An antibody Fv on the helical face of a nucleotidyltransferase-domain protein

The surface covered by this binder is mostly helical, with one short stretch of strand and a single loop residue at its edge. It is a mixed surface: acidic and basic side chains sit side by side, and methionines and leucines form greasy patches between them. The target is a nucleotidyltransferase domain-containing protein from a Planctomycetota bacterium, and the binder is an antibody Fv, a heavy-chain and a light-chain variable domain. Everything here is computed rather than measured: the structures are predicted, and the verdicts on binding are derived from the interfaces in them.

The target sequence is: MKTRNANLSSRTPDSCVVELREMLQEVLGDDFVRLYHYGSRVEGGADPESDYDVLCVTRRPLSRRQKDEIMDRRMDIELSHAVLFDLHFRHGGQTNSASLLYSPFMDHVISEGIVV

The starting binder, heavy chain then light chain, is: VH: EVQLQESGPSLVKPSQTLSLTCSVTGDSVSKQIWSWIRKFPGNKLEYMGYILPSGNTKYHPSLKSRISITRDTSKNQYYLQLNSVTTEDTATYYCASVTKSVWGAGTTVTVSS VL: DIVLTQSPATLSVTPGDSVSLSCRASQSVRDYFHWYQQKSHESPRLLIKYATLLVSGIPSRFSGSGSGTDFTLSINSVETEDFGMYFCQQDLRFPFTFGGGTKLEIK

Computed backbone of the complex, before any changes:
Amino acid sequence: MKTRNANLSSRTPDSCVVELREMLQEVLGDDFVRLYHYGSRVEGGADPESDYDVLCVTRRPLSRRQKDEIMDRRMDIELSHAVLFDLHFRHGGQTNSASLLYSPFMDHVISEGIVV
Amino acid sequence: EVQLQESGPSLVKPSQTLSLTCSVTGDSVSKQIWSWIRKFPGNKLEYMGYILPSGNTKYHPSLKSRISITRDTSKNQYYLQLNSVTTEDTATYYCASVTKSVWGAGTTVTVSS
Amino acid sequence: DIVLTQSPATLSVTPGDSVSLSCRASQSVRDYFHWYQQKSHESPRLLIKYATLLVSGIPSRFSGSGSGTDFTLSINSVETEDFGMYFCQQDLRFPFTFGGGTKLEIK
Repeated sequence: MKTRNANLSSRTPDSCVVELREMLQEVLGDDFVRLYHYGSRVEGGADPESDYDVLCVTRRPLSRRQKDEIMDRRMDIELSHAVLFDLHFRHGGQTNSASLLYSPFMDHVISEGIVV
Repeated sequence: EVQLQESGPSLVKPSQTLSLTCSVTGDSVSKQIWSWIRKFPGNKLEYMGYILPSGNTKYHPSLKSRISITRDTSKNQYYLQLNSVTTEDTATYYCASVTKSVWGAGTTVTVSS
Repeated sequence: DIVLTQSPATLSVTPGDSVSLSCRASQSVRDYFHWYQQKSHESPRLLIKYATLLVSGIPSRFSGSGSGTDFTLSINSVETEDFGMYFCQQDLRFPFTFGGGTKLEIK
């Protein structure tokens, strides 16, 4: 079991995750809400080849154009840093008060992840 | 609109070095990830490697000792160099974007005495 | 290396038929999976990216499905310009690999 460190919320995100957030902000514009980084690389136990678990919260579902561009640019970042992202999206319809009150998954990501 | 065009020799002798050029128009060669892919007789495709905006490269393990991918930003070109070729290197060579949404027309290279 | 196995190797059809082309990966590639068409004397053309995403400009009779290890390219009502080679490709793990191809030919 990984220890809950009081300093987890103050950790500096890896440069690859910062670059991913910047790309998501550019493509999504006003639809971008937040990017969480969670999972073993944040919580401990990761090996060097572990994926980067990331959850992007958006106001609306991705348009086809946005998905097309994000998936290509995610691959550019992955190749540049020699990493893989496990990138998930949640949008307003999934994150409204009723649904945001909270799957165990969302509770985990919010409580144990870092905001990028 | 991005366009790619291969150029280079159509015939190379065994043991020589195969050198190909990809000319890029409509985008900067230094801003995207560019690749070389070849198609052998019999329709087998092989992803040879790519070059990053940083200039760093990734090569297919079977080619690692013989391959070099480089670029020249002033000419907006990137290059394939394949050393010590054999007849098994006979193929059609393509330059392509890493997302493979843009491909050159291809250039057929025969390795023969 | 991740091996992609395409079947059938050749598919003979009459224009107007609907067809499905199969590609199986030796291990999961999630959705880092793409379909290409290559006609005689042309370079490959990207049809479907990330398993299901139809590329802009590609006719809607083309569609992709599957994830993980089993993928299908479907062509609803084949047209004469659709004959040629079809390749699958993965880019989850380097070296990136292609399938051996399916030749779609007129019956």

Residues are numbered sequentially along each chain. On the target, the helices contribute R64, K67, D68, M71, D72, R74, M75, D76, E78, L79 and S80, the strand contributes L84, F85 and D86, and the loop contributes D51. In the starting model, the heavy chain gathers around L79: I33, Y50, L52 and V98 all touch it, while T99 rests against D72. The light chain covers the rest. Its R30 forms a salt bridge with D51, K49 pairs with D68 and D72, Y50 sits over M71 and D72, Y32 meets R74 and E78, and D91, L92 and F96 lie against M75 and L84.

The first step combines heavy-chain Y50F with light-chain S56G. Heavy-chain Y50, in CDR-H2, lies against the target's L79, and light-chain S56, in CDR-L2, only grazes R64. For the binder carrying both mutations, association with the target is predicted to be strongly disfavored relative to the starting design, which remains the best design so far. The model finds no placement it trusts for the pair, so there are no new contacts to read. The loss of one hydroxyl and one small side chain does not obviously account for so large a drop.

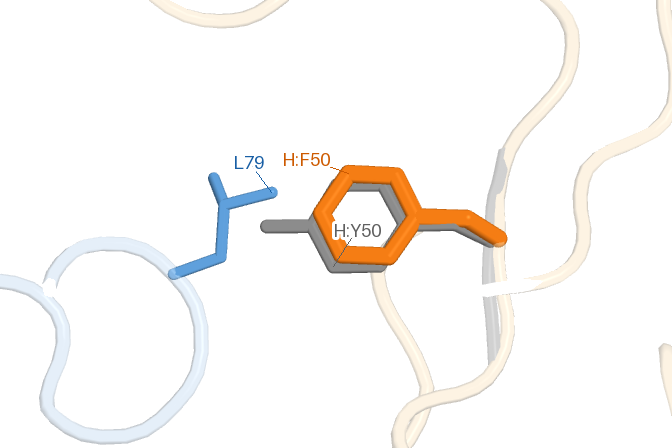
Heavy-chain Y50F, with the variant laid onto the earlier design's pose, near the target's L79; the old side chain is gray, the new one orange and the target residue blue. The close-ups each come from a single predicted structure, whose polar contacts are dashed; the description keeps to bonds found in a majority of the models.

The next step pairs light-chain Y50R with light-chain L92I. The tyrosine, in CDR-L2, covers M71 and D72, and its side chain hydrogen-bonds to D72 and to the backbone of M71. L92, in CDR-L3, lies against L84. Together Y50R and L92I are expected to lower affinity for the target, so the starting design stands. R50 still covers M71 but loses both hydrogen bonds and sits close to the target's R74, while I92 keeps its contact with L84. R30 also gains a salt bridge with D86, which does not make up the difference. Like charges near R74 are a plausible part of the problem.

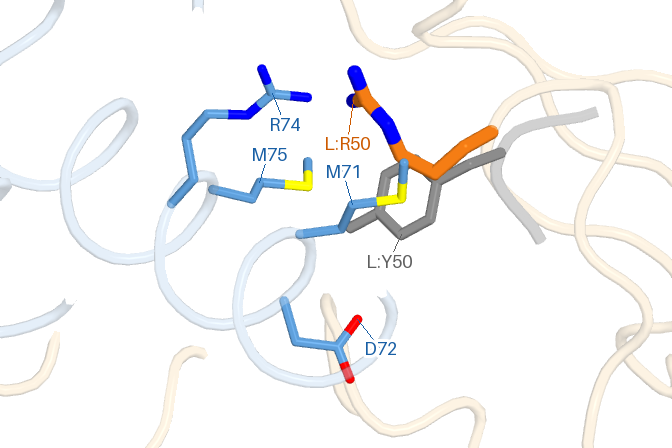
Light-chain Y50R near the target's M71, D72, R74 and M75.

Two neighbors in CDR-L2 change next, light-chain L53E and L54S. L53 has no steady contact with the target, whereas L54 hydrogen-bonds to R64 through its own backbone. Here the pair lowers predicted binding by a wide margin, and the starting design is kept. The whole binder settles in a different pose, in which E53 forms a salt bridge with the target's R90 and S54 touches nothing steadily. One new salt bridge probably cannot repay the loss of the original arrangement, though which mutation causes the shift is unclear.

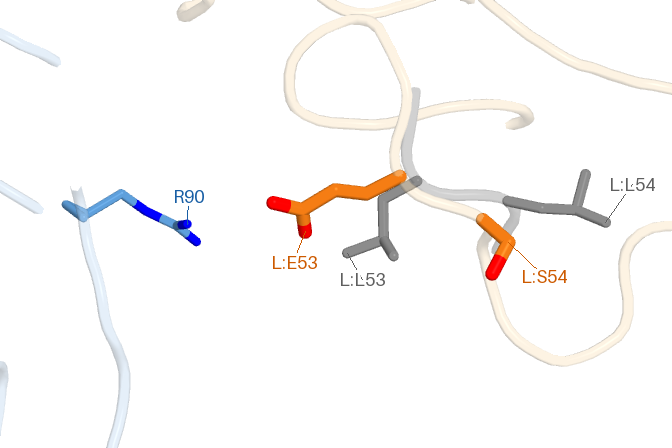
Light-chain L53E and L54S, with the old binder laid onto the new pose, near the target's R90.

In CDR-L3, light-chain D91F is tried with light-chain R93V. D91 lies against M75, and R93 has no steady contact. The double variant was built from the starting design; toward the target, it is predicted to be neither stronger nor weaker, and it is not carried forward. F91 still covers M75 and V93 still touches nothing steadily. Elsewhere, heavy-chain T99 moves from D72 to D76, and light-chain Y50 loses its hydrogen bond to D72. An aromatic ring suits a methionine, but any gain may be offset by that lost bond.

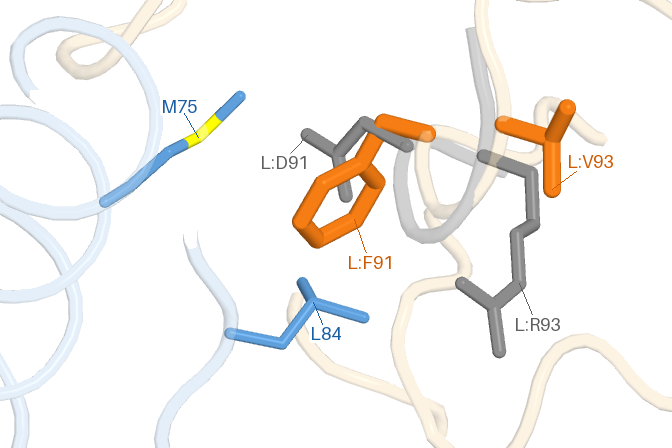
Light-chain D91F and R93V near the target's M75 and L84.

The following step joins heavy-chain L52F to light-chain S56A. L52, in CDR-H2, touches both L79 and S80, and S56 again only brushes R64. Relative to the starting design, these mutations are predicted to make the interaction with the target much weaker, so they are dropped. Yet F52 still reaches L79 and S80. A56 loses the marginal touch on R64, and light-chain K49 leans on D72 instead of D68. These small changes do not explain the size of the fall.

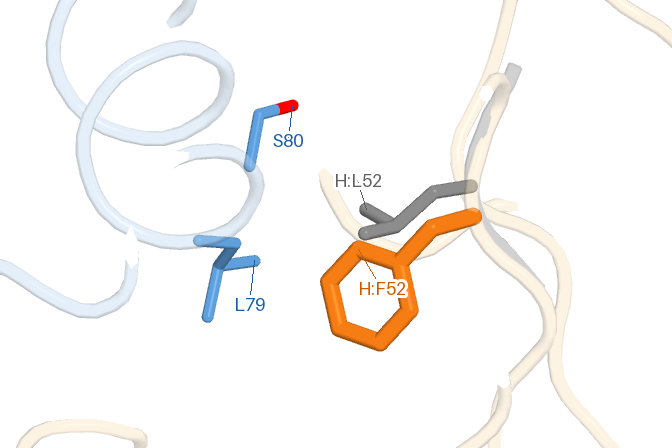
Heavy-chain L52F near the target's L79 and S80.

Light-chain Y32S and L53T come next. Y32, in CDR-L1, lies against R74 and E78 and hydrogen-bonds to E78, while L53 still has no steady contact. Here's what the pair does to this binder, according to the prediction: it lowers affinity greatly, and the starting design holds. No reliable placement emerges. Serine is polar but far smaller than tyrosine, so it probably cannot cover the same ground beside R74 and E78.

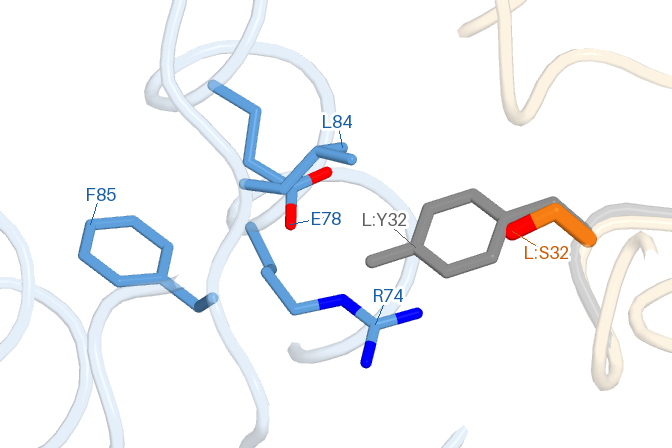
Light-chain Y32S, with the variant laid onto the earlier design's pose, near the target's R74, E78, L84 and F85.

Position 53 of the light chain is changed again, this time as L53F, together with L92I. As before, L53 has no steady contact and L92 rests on L84. For the binder carrying both, association with the target is predicted to be favored over the starting design, and this becomes the best design so far. F53 now spreads over R64, K67, D68 and M71, and I92 stays on L84. R30 adds a salt bridge and packing contact with D86, while Y50 gives up its hydrogen bond to D72. The broad new contact of the phenylalanine is the likeliest source of the gain, but the two mutations were not separated.

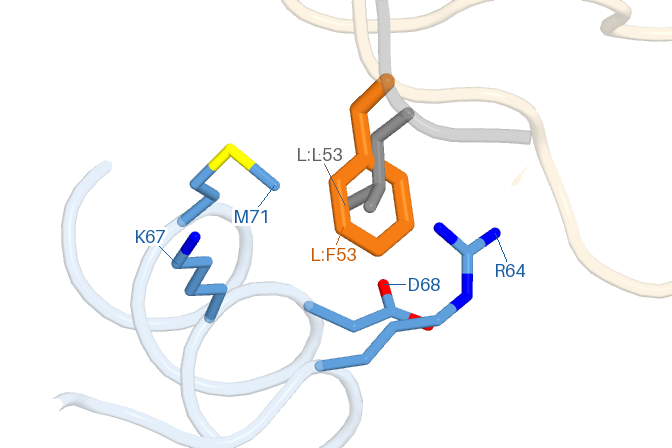
Light-chain L53F near the target's R64, K67, D68 and M71.

With F53 and I92 in place, light-chain K49H and I92E are tried. K49 is a framework residue whose charge pairs with D68 and D72, and I92 covers L84. The two mutations are expected to lower affinity for the target severely, and the best design so far is unchanged. The model gives no dependable placement. Histidine carries less positive charge than lysine at neutral pH, and glutamate puts a charge where a greasy side chain met a leucine; either could hurt.

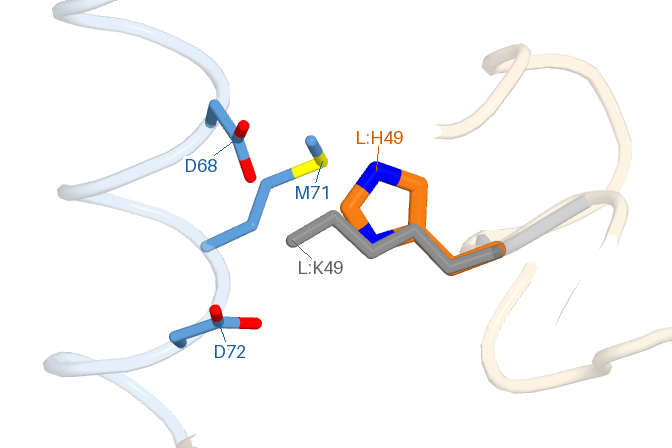
Light-chain K49H, with the variant laid onto the earlier design's pose, near the target's D68, M71 and D72.

Heavy-chain T99Y is then combined with light-chain R93K. In the best design so far, T99, in CDR-H3, touches M75 and D76 and hydrogen-bonds to D76, while R93 only skims L84. Here the pair lowers predicted binding by a wide margin and is set aside. Again no trustworthy pose appears. R93K preserves the charge, so the bulk of a tyrosine in threonine's small space is the more natural suspect, though the pair leaves this open.

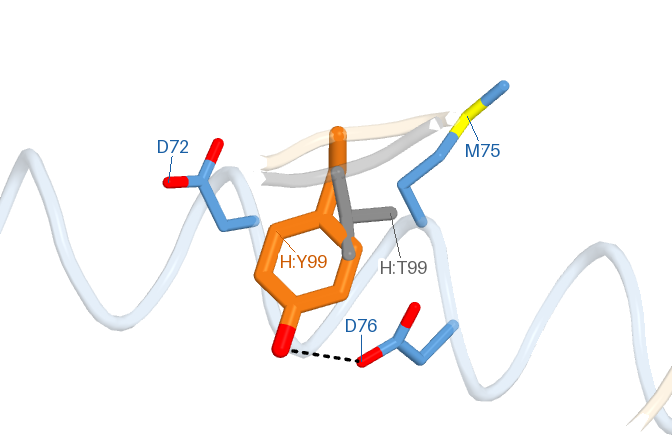
Heavy-chain T99Y near the target's D72, M75 and D76.

The same threonine changes again, as heavy-chain T99V, alongside heavy-chain Y50R. T99 has the contacts just described, and Y50 now makes only marginal contact with L79. This double variant was built from the best design so far; toward the target, it is predicted to be much the weaker binder, and it goes no further. There is no settled placement to inspect. Valine is close to threonine in size but has no hydroxyl, so losing the hydrogen bond to D76 may contribute, as may a charged arginine near L79.

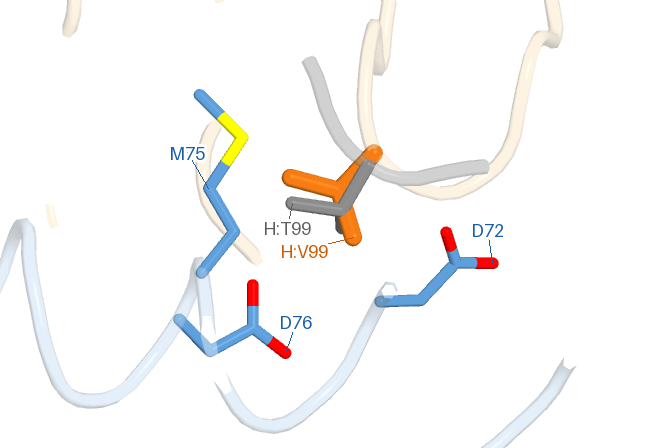
Heavy-chain T99V, with the variant laid onto the earlier design's pose, near the target's D72, M75 and D76.

Next come heavy-chain I33G and light-chain L54Y. I33, in CDR-H1, lies against D76 and L79, and L54 holds R64 with its backbone hydrogen bond. Relative to the best design so far, the pair is predicted to make the interaction with the target far weaker, and the best design so far stays. G33 makes no steady contact, and Y54 only grazes R64, without the hydrogen bond. Light-chain Y32 picks up R74 in exchange. Glycine has no side chain to cover L79, which probably accounts for some of the loss.

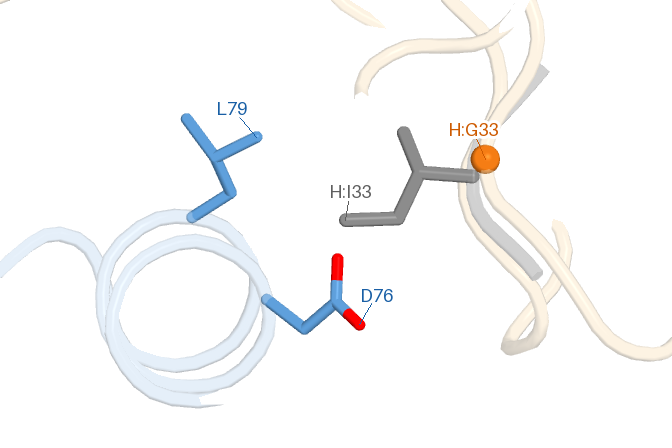
Heavy-chain I33G near the target's D76 and L79.

Heavy-chain Q32N is now paired with light-chain F53D. Q32, in CDR-H1, makes only a marginal contact with D76, while F53 covers R64, K67, D68 and M71. Here's what the two do to this binder in the prediction: they lower affinity sharply, and neither is kept. The variant has no pose worth trusting. Aspartate might be drawn to R64 or K67, but it lacks the phenylalanine's greasy surface and would sit near the acidic D68, a likely handicap.

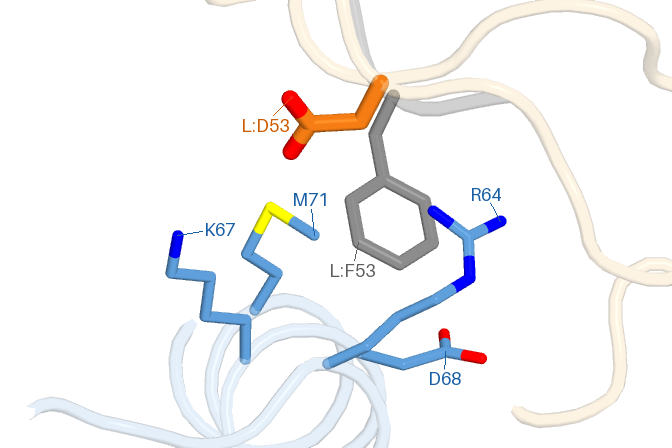
Light-chain F53D, with the variant laid onto the earlier design's pose, near the target's R64, K67, D68 and M71.

A more conservative pair follows, light-chain K49R with light-chain V55I. K49 bridges D68 and D72, and V55, in CDR-L2, touches R64 only lightly. For the binder carrying both, association with the target is predicted to be strongly disfavored relative to the best design so far, which is retained. R49 holds its salt bridge with D72 and covers M71 but loses D68; I55 touches R64 as lightly as valine did. F53 also lets go of R64 and D68. The positive charge survives, so the larger arginine may simply fit less well between the two aspartates.

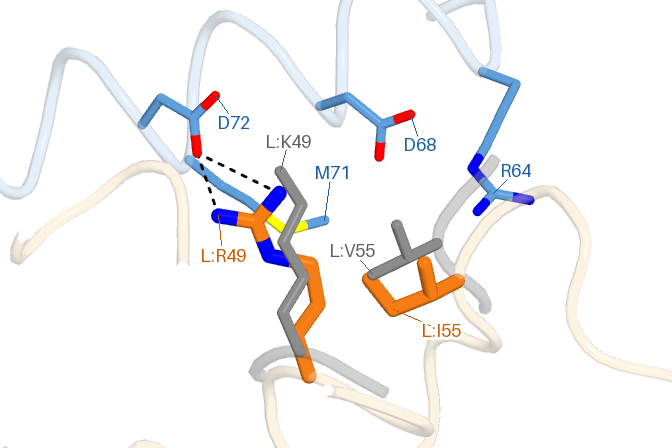
Light-chain K49R and V55I near the target's R64, D68, M71 and D72.

K49R returns in a different pairing, with light-chain F96L. K49 has the same two salt bridges, and F96, in CDR-L3, lightly touches M75 and L79. Together they are expected to lower affinity for the target by a large amount, so the best design so far is unaltered. This time no reliable placement is found. Both steps with R49 fare badly, which hints that lysine matters here, but F96L also removes an aromatic ring and could share the blame.

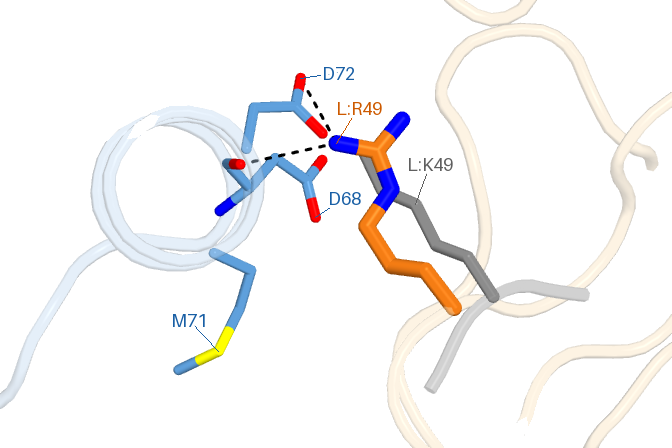
Light-chain K49R near the target's D68, M71 and D72.

Light-chain R30L and D91Y are the next pair. R30, in CDR-L1, forms salt bridges with D51 and D86, lies against D86, and hydrogen-bonds through its side chain to the backbone of F85. D91 sits on M75. Here the pair lowers predicted binding, clearly though less drastically than many others, and it is not adopted. L30 has no steady contact, while Y91 keeps M75. Y32 gains a hydrogen bond to R74 and K49 gains contact with M71. An uncharged leucine cannot pair with two aspartates, the simplest reading of the loss.

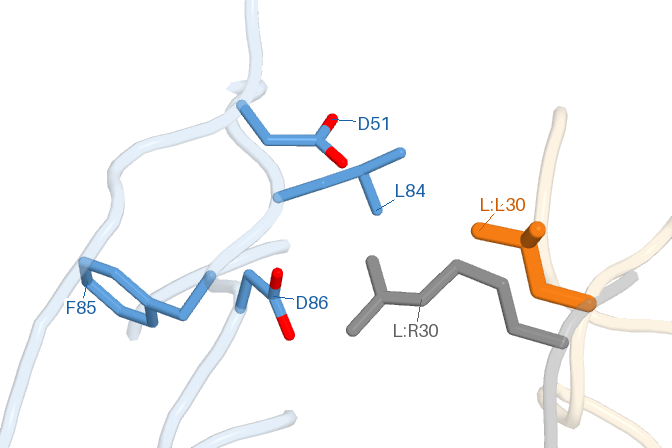
Light-chain R30L near the target's D51, L84, F85 and D86.

Heavy-chain P53K is then joined with light-chain D91L. P53, in CDR-H2, has no steady contact, and D91 lies against M75. The variant was built from the best design so far; toward the target, it is predicted to be the stronger binder, and it takes over as the best design so far. K53 forms a salt bridge with D76, L91 stays on M75, and light-chain K49 also reaches M71. Opposite charges at K53 and D76 offer a sensible reason, as does a greasy leucine on a methionine, but the step cannot apportion the credit.

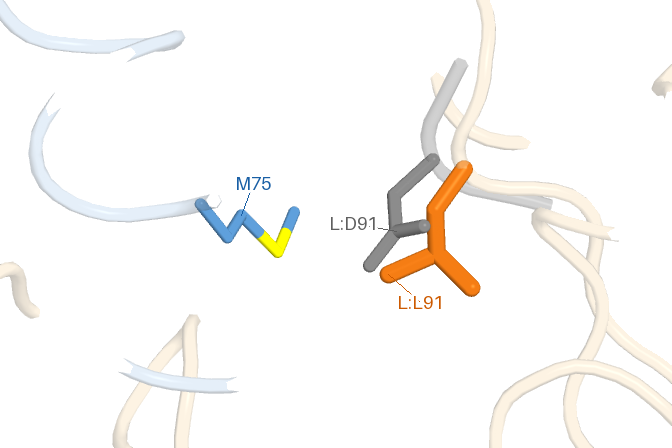
Light-chain D91L near the target's M75.

Light-chain R30L comes back with light-chain Y50S. R30 still holds D51, D86 and the backbone of F85, and Y50 covers M71. Relative to the best design so far, the pair is predicted to make the interaction with the target weaker, and it is rejected. L30 again finds no steady partner, S50 only skims M71, and F53 loses K67. Lost charge pairing at position 30 and lost surface at position 50 both fit the result.

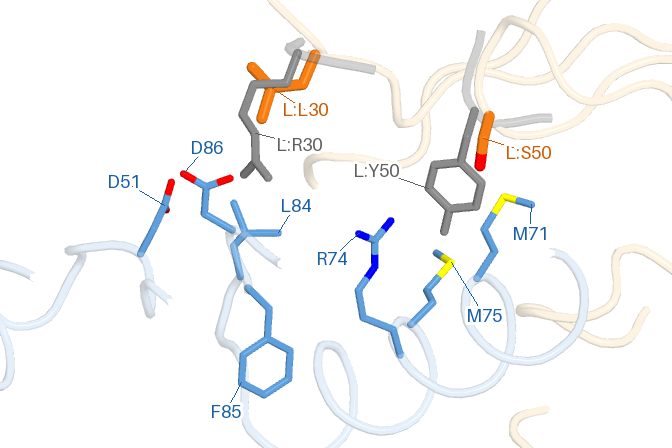
Light-chain R30L and Y50S near the target's D51, M71, R74, M75, L84, F85 and D86.

The overall best is therefore the design with heavy-chain P53K and light-chain L53F, D91L and L92I. It is predicted to bind far better than the start.

The final sequence, heavy chain then light chain, is: VH: EVQLQESGPSLVKPSQTLSLTCSVTGDSVSKQIWSWIRKFPGNKLEYMGYILKSGNTKYHPSLKSRISITRDTSKNQYYLQLNSVTTEDTATYYCASVTKSVWGAGTTVTVSS VL: DIVLTQSPATLSVTPGDSVSLSCRASQSVRDYFHWYQQKSHESPRLLIKYATFLVSGIPSRFSGSGSGTDFTLSINSVETEDFGMYFCQQLIRFPFTFGGGTKLEIK

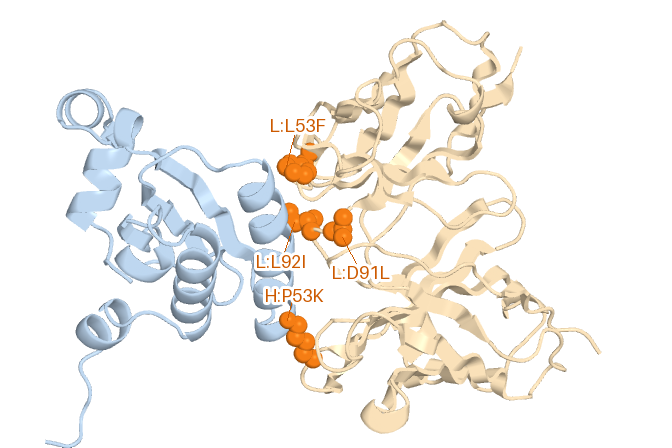
The whole final complex, with the target in pale blue, the binder in pale orange, and the side chains that differ from the start as orange spheres.

Taken together, the predictions favor a binder that matches this target's alternation of charge and grease. On the light chain, position 30 wants arginine for D51 and D86; leucine there accompanies a loss both times. Position 49 wants lysine between D68 and D72, since histidine and arginine both appear only in much weaker variants. Position 53 favors phenylalanine over R64, K67, D68 and M71, and the steps with glutamate, threonine or aspartate there all do poorly. Tyrosine is the safer choice at 50, over M71, and at 32, beside E78. Position 92 suits leucine or isoleucine against L84, and glutamate looks risky. Position 91 is more tolerant: several side chains keep M75 in contact, and leucine belongs to the best design. Leucine at 54, with its backbone hydrogen bond to R64, and phenylalanine at 96 are best left alone.

On the heavy chain, the predictions favor isoleucine at 33 and leucine at 52 around L79, a small hydroxyl-bearing threonine at 99 beside D76, and lysine at 53 to pair with D76. Tyrosine at 50 is also worth keeping, though its contacts do not say why. The main things to avoid are acidic groups at light-chain 53 or 92, extra positive charge near R74, and the loss of side chains that cover L79 or M71. Since every step changed two residues at once, these are leanings about positions, not proofs about single mutations.